# A nanobody against a Plantactinospora cold-shock protein

Let us begin with a tryptophan. It sits on a beta strand of our target, a cold-shock protein from Plantactinospora (possibly just one domain), and offers a broad ring to pack against and an NH to hydrogen-bond with. Every structure and binding verdict here comes from computation, not experiment.

Here is the target: MGPAGKPPKDPTDRIPADTIGGWITRGGSGPCYGLVDDDGVEYALHGTGAGTLAVGTRVVATIGPAPADVDCGPGRPVQLRSVRRLT

And here is the starting nanobody: EVQLVESGGGLVQPGGSLRLSCAASGFTISGKFVAWFRQAPGKEREFVAESLRAGKPFYGASVVGRFTMSRDDSKNTVYLQMNSLRAEDTAVYYCAALVRMRNGRPEFYWGQGTLVTVSS

A model of the two together, with the target as the first chain:
Amino acid sequence: MGPAGKPPKDPTDRIPADTIGGWITRGGSGPCYGLVDDDGVEYALHGTGAGTLAVGTRVVATIGPAPADVDCGPGRPVQLRSVRRLT
Amino acid sequence: EVQLVESGGGLVQPGGSLRLSCAASGFTISGKFVAWFRQAPGKEREFVAESLRAGKPFYGASVVGRFTMSRDDSKNTVYLQMNSLRAEDTAVYYCAALVRMRNGRPEFYWGQGTLVTVSS
């Protein structure tokens, strides 16, 4: 690996604090999903408009504060702001 | 080599019971995320039950109160006890686990599935 040409912002060093990577463990068409990250932390994701996520899909997601009055199952409750599937 | 092998599927009458087994090899199930899923013909794969670490199992709404997931760490095996079976429980049942094999991220591993048929 030669020195990577770095972008000016922090994508080479770390994922931003509101971004998580992991595996979809409870899927379907939403609005509730489950995700387990690389450290084994489970998240209960709530997100309208994210569409169908298949169980076992690797994703990178941006998250926000837990929505009020929503129960999406086990895990740290968070808002799912966006999701990108990794292949 | 990581493997998950399901067994115990078969033909059963409505109201009956079956116990599925998932024998794991190449890793230990203790402390890992392990889950059961099912897929009926023409449908998307559906979550049935999960167990993460030493926590209590969590069940899908369609099976809660009827199915029970358990582990036997000494046999490296996960079980799904299915009671009060209905025709809509007919599906191929899959065991899955998230396993970290190297200094990398956990990967999803699936068994090949075991068919459960509930005949009316």

Numbering runs sequentially along each chain, without an antibody scheme. The tryptophan is the target's Trp23, and the binder's CDR3 gathers around it. Nearby, the target presents Thr25, Val36 and Val55, the positive Arg26 and Arg58, and the acidic Asp38, Asp39 and Glu42. Each variant is made from, and compared with, the best design so far.

Variant 1. L52E, F58R and R100V together score far below the start. In the starting design, CDR2's Phe58 rests on the target's Arg26, Gly73 and Pro74, and Leu52 grazes Gly40 and Glu42, while CDR3's Arg100 hydrogen-bonds to the Asp38 backbone. The variant has no reliable docked model, but charge repulsion at positions 52 and 58 is a plausible cost.

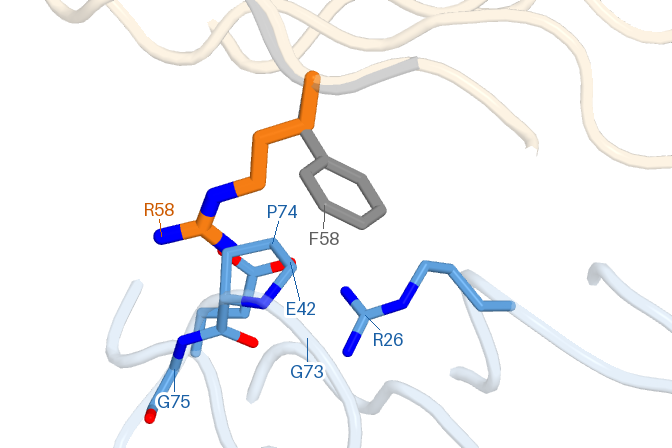
F58R overlaid on the earlier pose near Arg26, Gly73 and Pro74, with the old side chain gray, the new one orange and target residues blue. These views use one predicted model apiece and draw its polar contacts as dashes; the discussion ignores those that don't recur across predictions.

Variant 2. L52H alone ranks far worse. Leucine makes only a glancing contact with the target's Gly40 and Glu42, and histidine yields no trustworthy pose. So light a contact does not explain so large a drop.

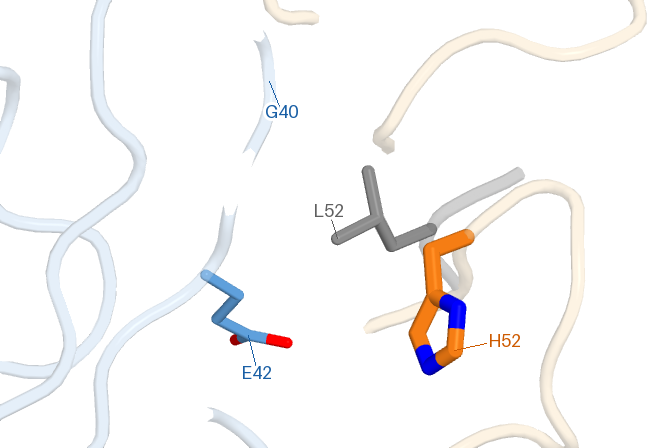
L52H overlaid on the earlier pose beside Gly40 and Glu42.

Variant 3. R105F, in CDR3, is predicted to weaken binding. The binder's arginine lies against the target's Arg58, so removing its charge might seem helpful. Yet phenylalanine leaves the docking uncertain, suggesting that arginine's flexibility or polarity outweighs the repulsion.

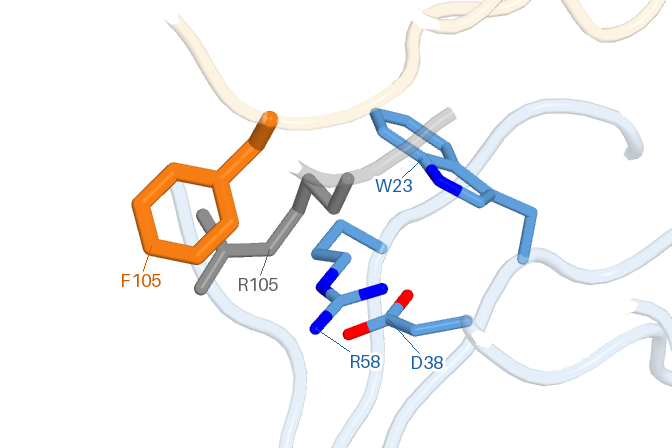
R105F overlaid on the earlier pose near Trp23, Asp38 and Arg58.

Variant 4. With R100K, R105Q and P106F, the design ranks lower. All three alter CDR3, where Pro106 packs against the target's Asp38 and bonds through its backbone to Trp23. The new contacts cannot be read reliably, and we cannot single out one replacement.

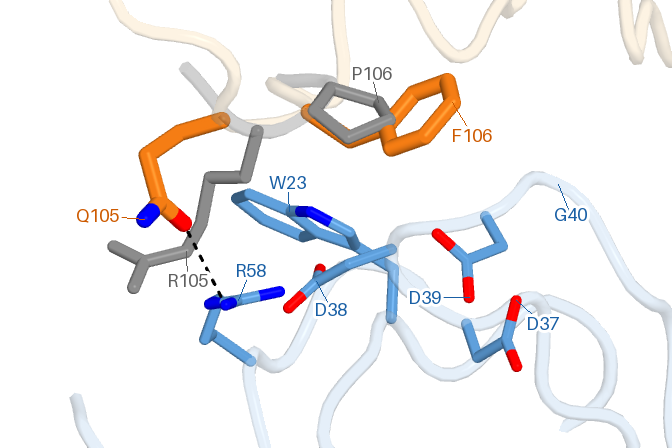
P106F and R105Q near Trp23, Asp38 and Arg58.

Variant 5. L52W scores far below the start. A large ring replaces the leucine skimming the target's Gly40 and Glu42. Tryptophan may be too bulky here, though no dependable pose confirms this.

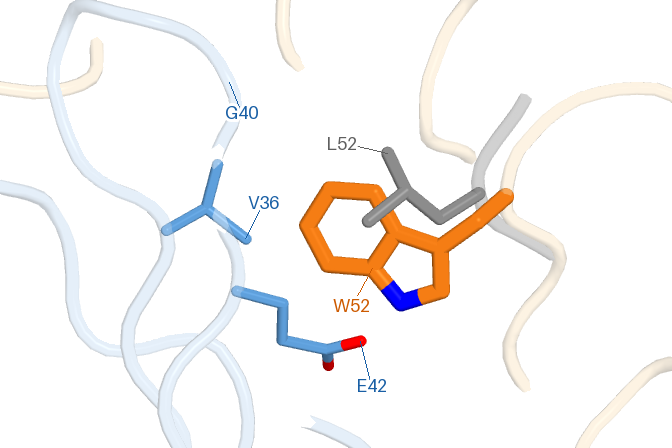
L52W overlaid on the earlier pose near Val36, Gly40 and Glu42.

Variant 6. F108H is predicted to weaken binding greatly. CDR3's Phe108 nestles against the target's Trp23, Thr25 and Gly56. Histidine gives no settled placement, and I infer that its smaller, polar ring covers this patch poorly.

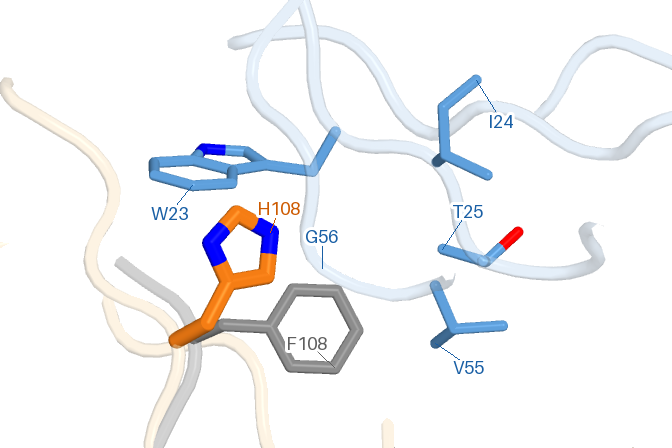
F108H overlaid on the earlier pose near Trp23, Thr25 and Gly56.

Variant 7. P106W ranks worse. Proline fits compactly by the target's Trp23 and Asp38, whereas tryptophan leaves the complex ill-defined. Together with variant 4, this suggests little room for an aromatic ring.

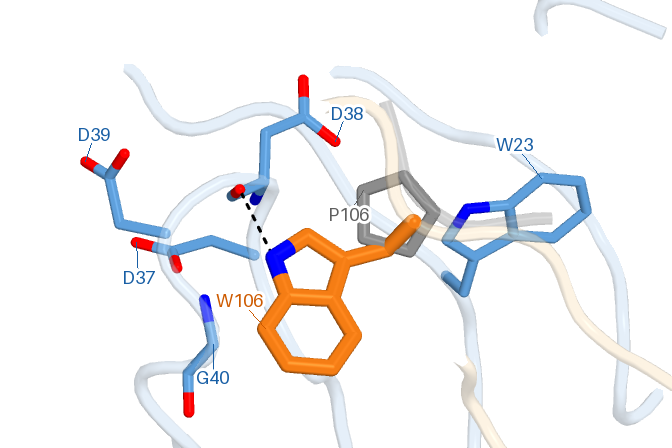
P106W near Trp23, Asp37 and Asp38.

Variant 8. F108W also scores below the start. Its pose is uncertain, but since both a smaller and a larger ring lose ground, the patch at the target's Trp23, Thr25 and Gly56 seems to suit phenylalanine's shape.

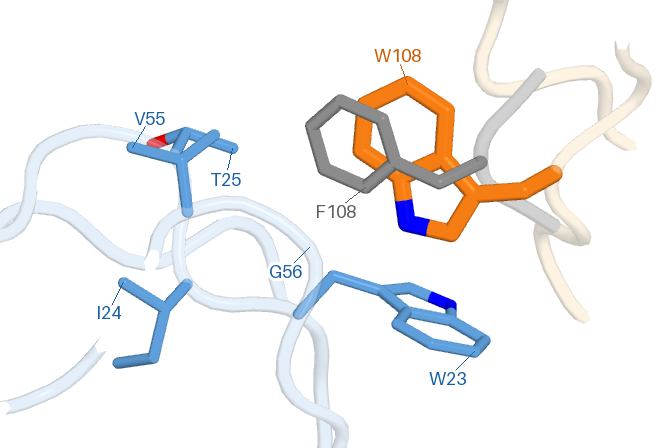
F108W near Trp23, Thr25 and Gly56.

Variant 9. F33H, E50R and L52A rank lower as a set. CDR1's Phe33 covers the target's Thr25 and Val36, and CDR2's Glu50 forms a salt bridge with Arg26 while sitting near the like-charged Glu42. Arginine would trade one repulsion for another, and histidine would make the packing more polar, but no firm model tests either idea.

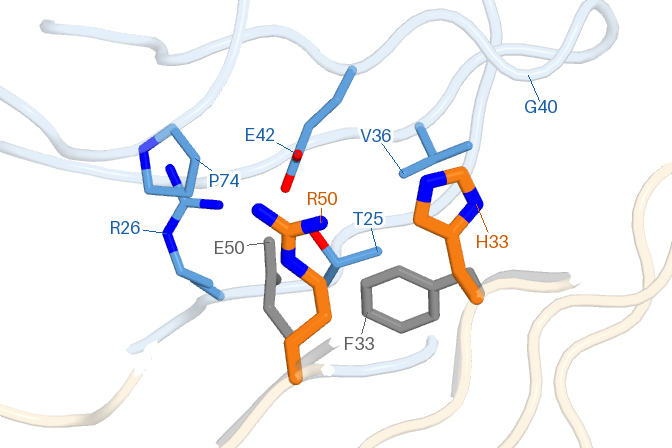
E50R and F33H overlaid on the earlier pose near Thr25, Arg26, Val36 and Glu42.

Variant 10. F33Y, R100H and F108Y score far below the start, with no credible pose. Both phenylalanines touch the target's Thr25, where added hydroxyls may be hard to accommodate. Histidine may also fail to reach the Asp38 backbone as Arg100 does.

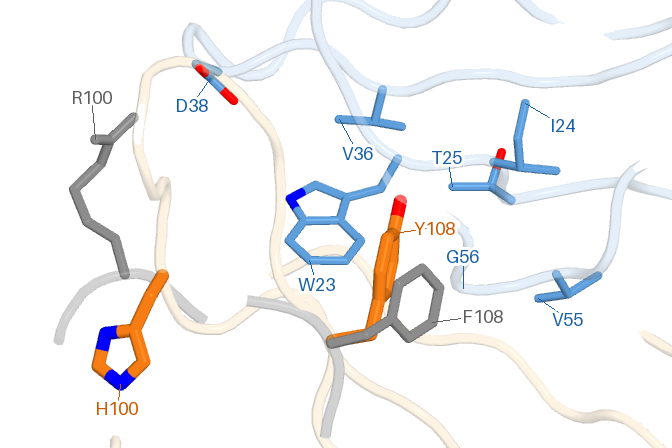
F108Y and R100H overlaid on the earlier pose near Trp23, Thr25 and Asp38.

Variant 11. F33H, R53A and F58Y are predicted to weaken binding. Alanine removes the CDR2 arginine that hydrogen-bonds to the target's Gly40 backbone, and two packing rings become more polar. The docking is unresolved, and any of these could contribute.

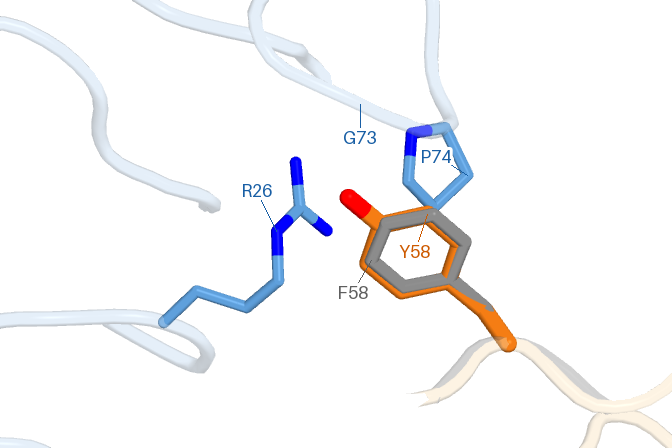
F58Y overlaid on the earlier pose near Arg26, Gly73 and Pro74.

Variant 12. R53E by itself ranks far lower. No convincing complex emerges, but the chemistry offers a likely reason: glutamate cannot donate a hydrogen bond to the target's Gly40 backbone, and it brings negative charge toward an acidic loop.

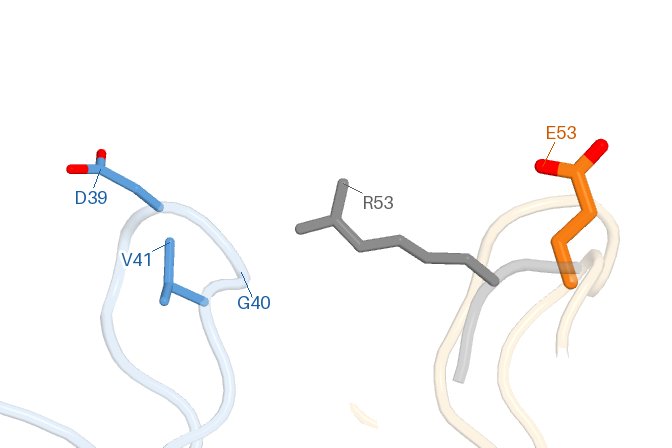
R53E overlaid on the earlier pose beside Asp39, Gly40 and Val41.

Variant 13. P106T scores far above the start and becomes the best design so far. Threonine keeps proline's backbone bond to the target's Trp23 and its packing on Asp38, then adds a backbone bond to Asp38 and side-chain hydrogen bonds to both. It is compact, and it has a hydroxyl and a backbone NH that proline lacks, which probably explains the gain. Elsewhere, the binder's Arg100 gains a salt bridge with Asp39, and framework Phe37 now touches Thr25.

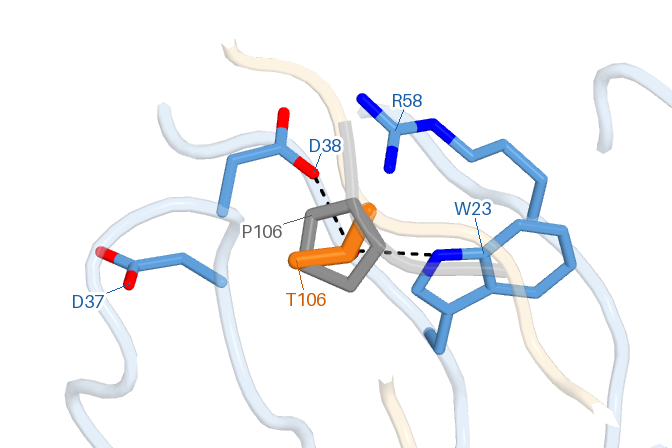
P106T near Trp23, Asp37, Asp38 and Arg58.

Variant 14. E50N, F58E and R105W, added to the Thr106 design, rank far worse. They remove the salt bridge and the ring that engage the target's Arg26, along with an arginine now resting on Asp38. With the pose in doubt, we cannot separate these losses.

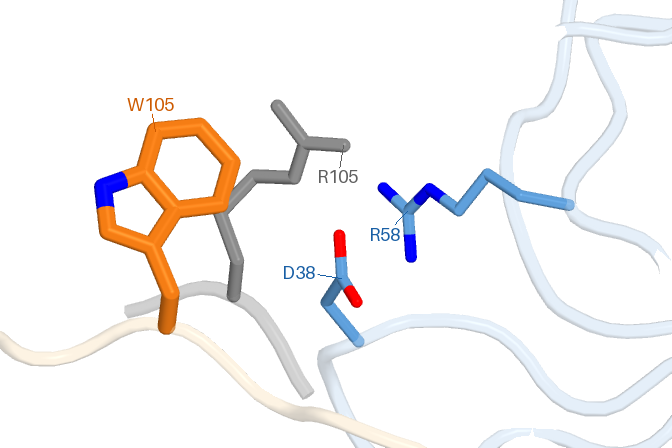
R105W overlaid on the earlier pose near Asp38 and Arg58.

Variant 15. E50H, L98T and T106K are predicted to weaken binding sharply. CDR3's Leu98 packs on the target's Trp23 and Val36, and threonine offers less nonpolar surface. Lysine gives up Thr106's hydroxyl, and histidine gives up the salt bridge to Arg26. No reliable model shows which matters most.

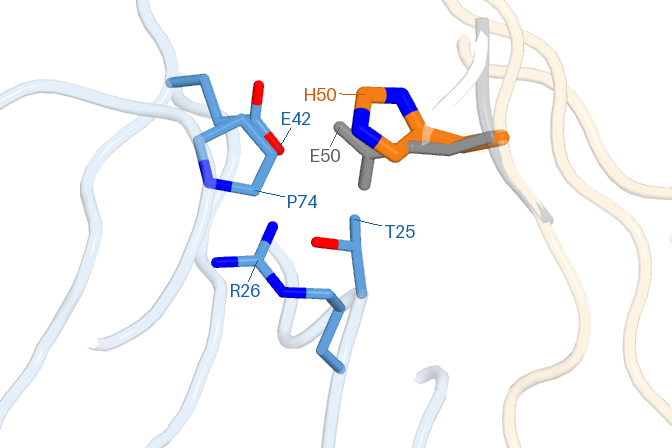
E50H overlaid on the earlier pose near Arg26 and Glu42.

Variant 16. L98R, R105Y and T106P score far below the best design so far, again without a secure pose. Restoring proline presumably forfeits the bonds threonine gained, while Arg98 would put a charge against the target's Trp23 and Val36. Tyrosine removes another positive group near Asp38.

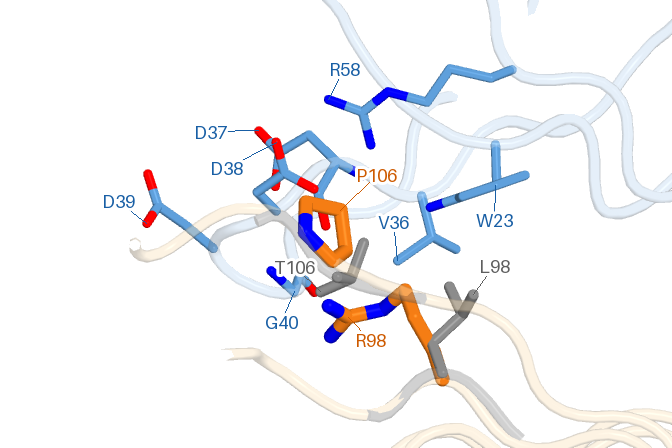
T106P and L98R overlaid on the earlier pose near Trp23, Val36 and Asp38.

Variant 17. E50Q, L52H and G104A rank higher than the Thr106 design and are kept. Neutral Gln50 hydrogen-bonds to both the target's Arg26 and Glu42, giving up a salt bridge but shedding a repulsion. His52 packs against Gly40 and Glu42 and bonds to the Gly40 backbone, while Ala104 in CDR3, like the glycine before it, only brushes Asp38. Recall that L52H alone ranks far worse in the starting design. Its effect may depend on Gln50 or Thr106, and no single replacement can claim this gain.

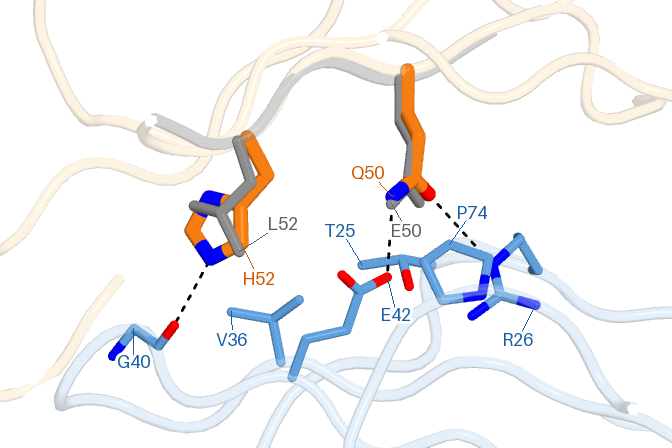
E50Q and L52H near Arg26, Gly40 and Glu42.

The best design overall therefore carries E50Q, L52H, G104A and P106T. It ranks far better than the start, and its interface is predicted with confidence.

Its sequence is: EVQLVESGGGLVQPGGSLRLSCAASGFTISGKFVAWFRQAPGKEREFVAQSHRAGKPFYGASVVGRFTMSRDDSKNTVYLQMNSLRAEDTAVYYCAALVRMRNARTEFYWGQGTLVTVSS

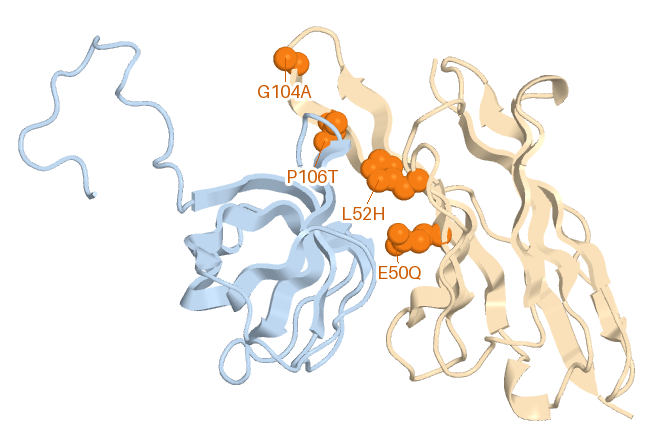
The final complex, with the target pale blue, the binder pale orange and the side chains that differ from the start as orange spheres.

So what does this target want? The predictions favor nonpolar cover over its Trp23, Thr25 and Val36, supplied by the binder's Phe33, Leu98 and Phe108. The binder's Phe47 and Phe58 lie against Arg26, and its framework Phe37 and Trp110 against Val55, though the framework positions remain untested.

Around that packing, the predictions favor well-placed polar groups. The clearest case is a small hydrogen-bonding residue, threonine, at binder position 106, linking the target's Trp23 and Asp38. Binder arginines suit the acidic loop: in the final model, Arg100 pairs with Asp39, Arg105 pairs with Asp38, and Arg53 bonds to the backbone of Asp39 and Gly40. Between the target's opposite charges, Arg26 and Glu42, glutamine at position 50 appears to fit, with histidine at 52 favored only in the final combination.

On the binder, the predictions argue against aromatic rings at 105 or 106, tryptophan at 52, glutamate at 53, and exchanging Phe108 for a more polar or larger ring.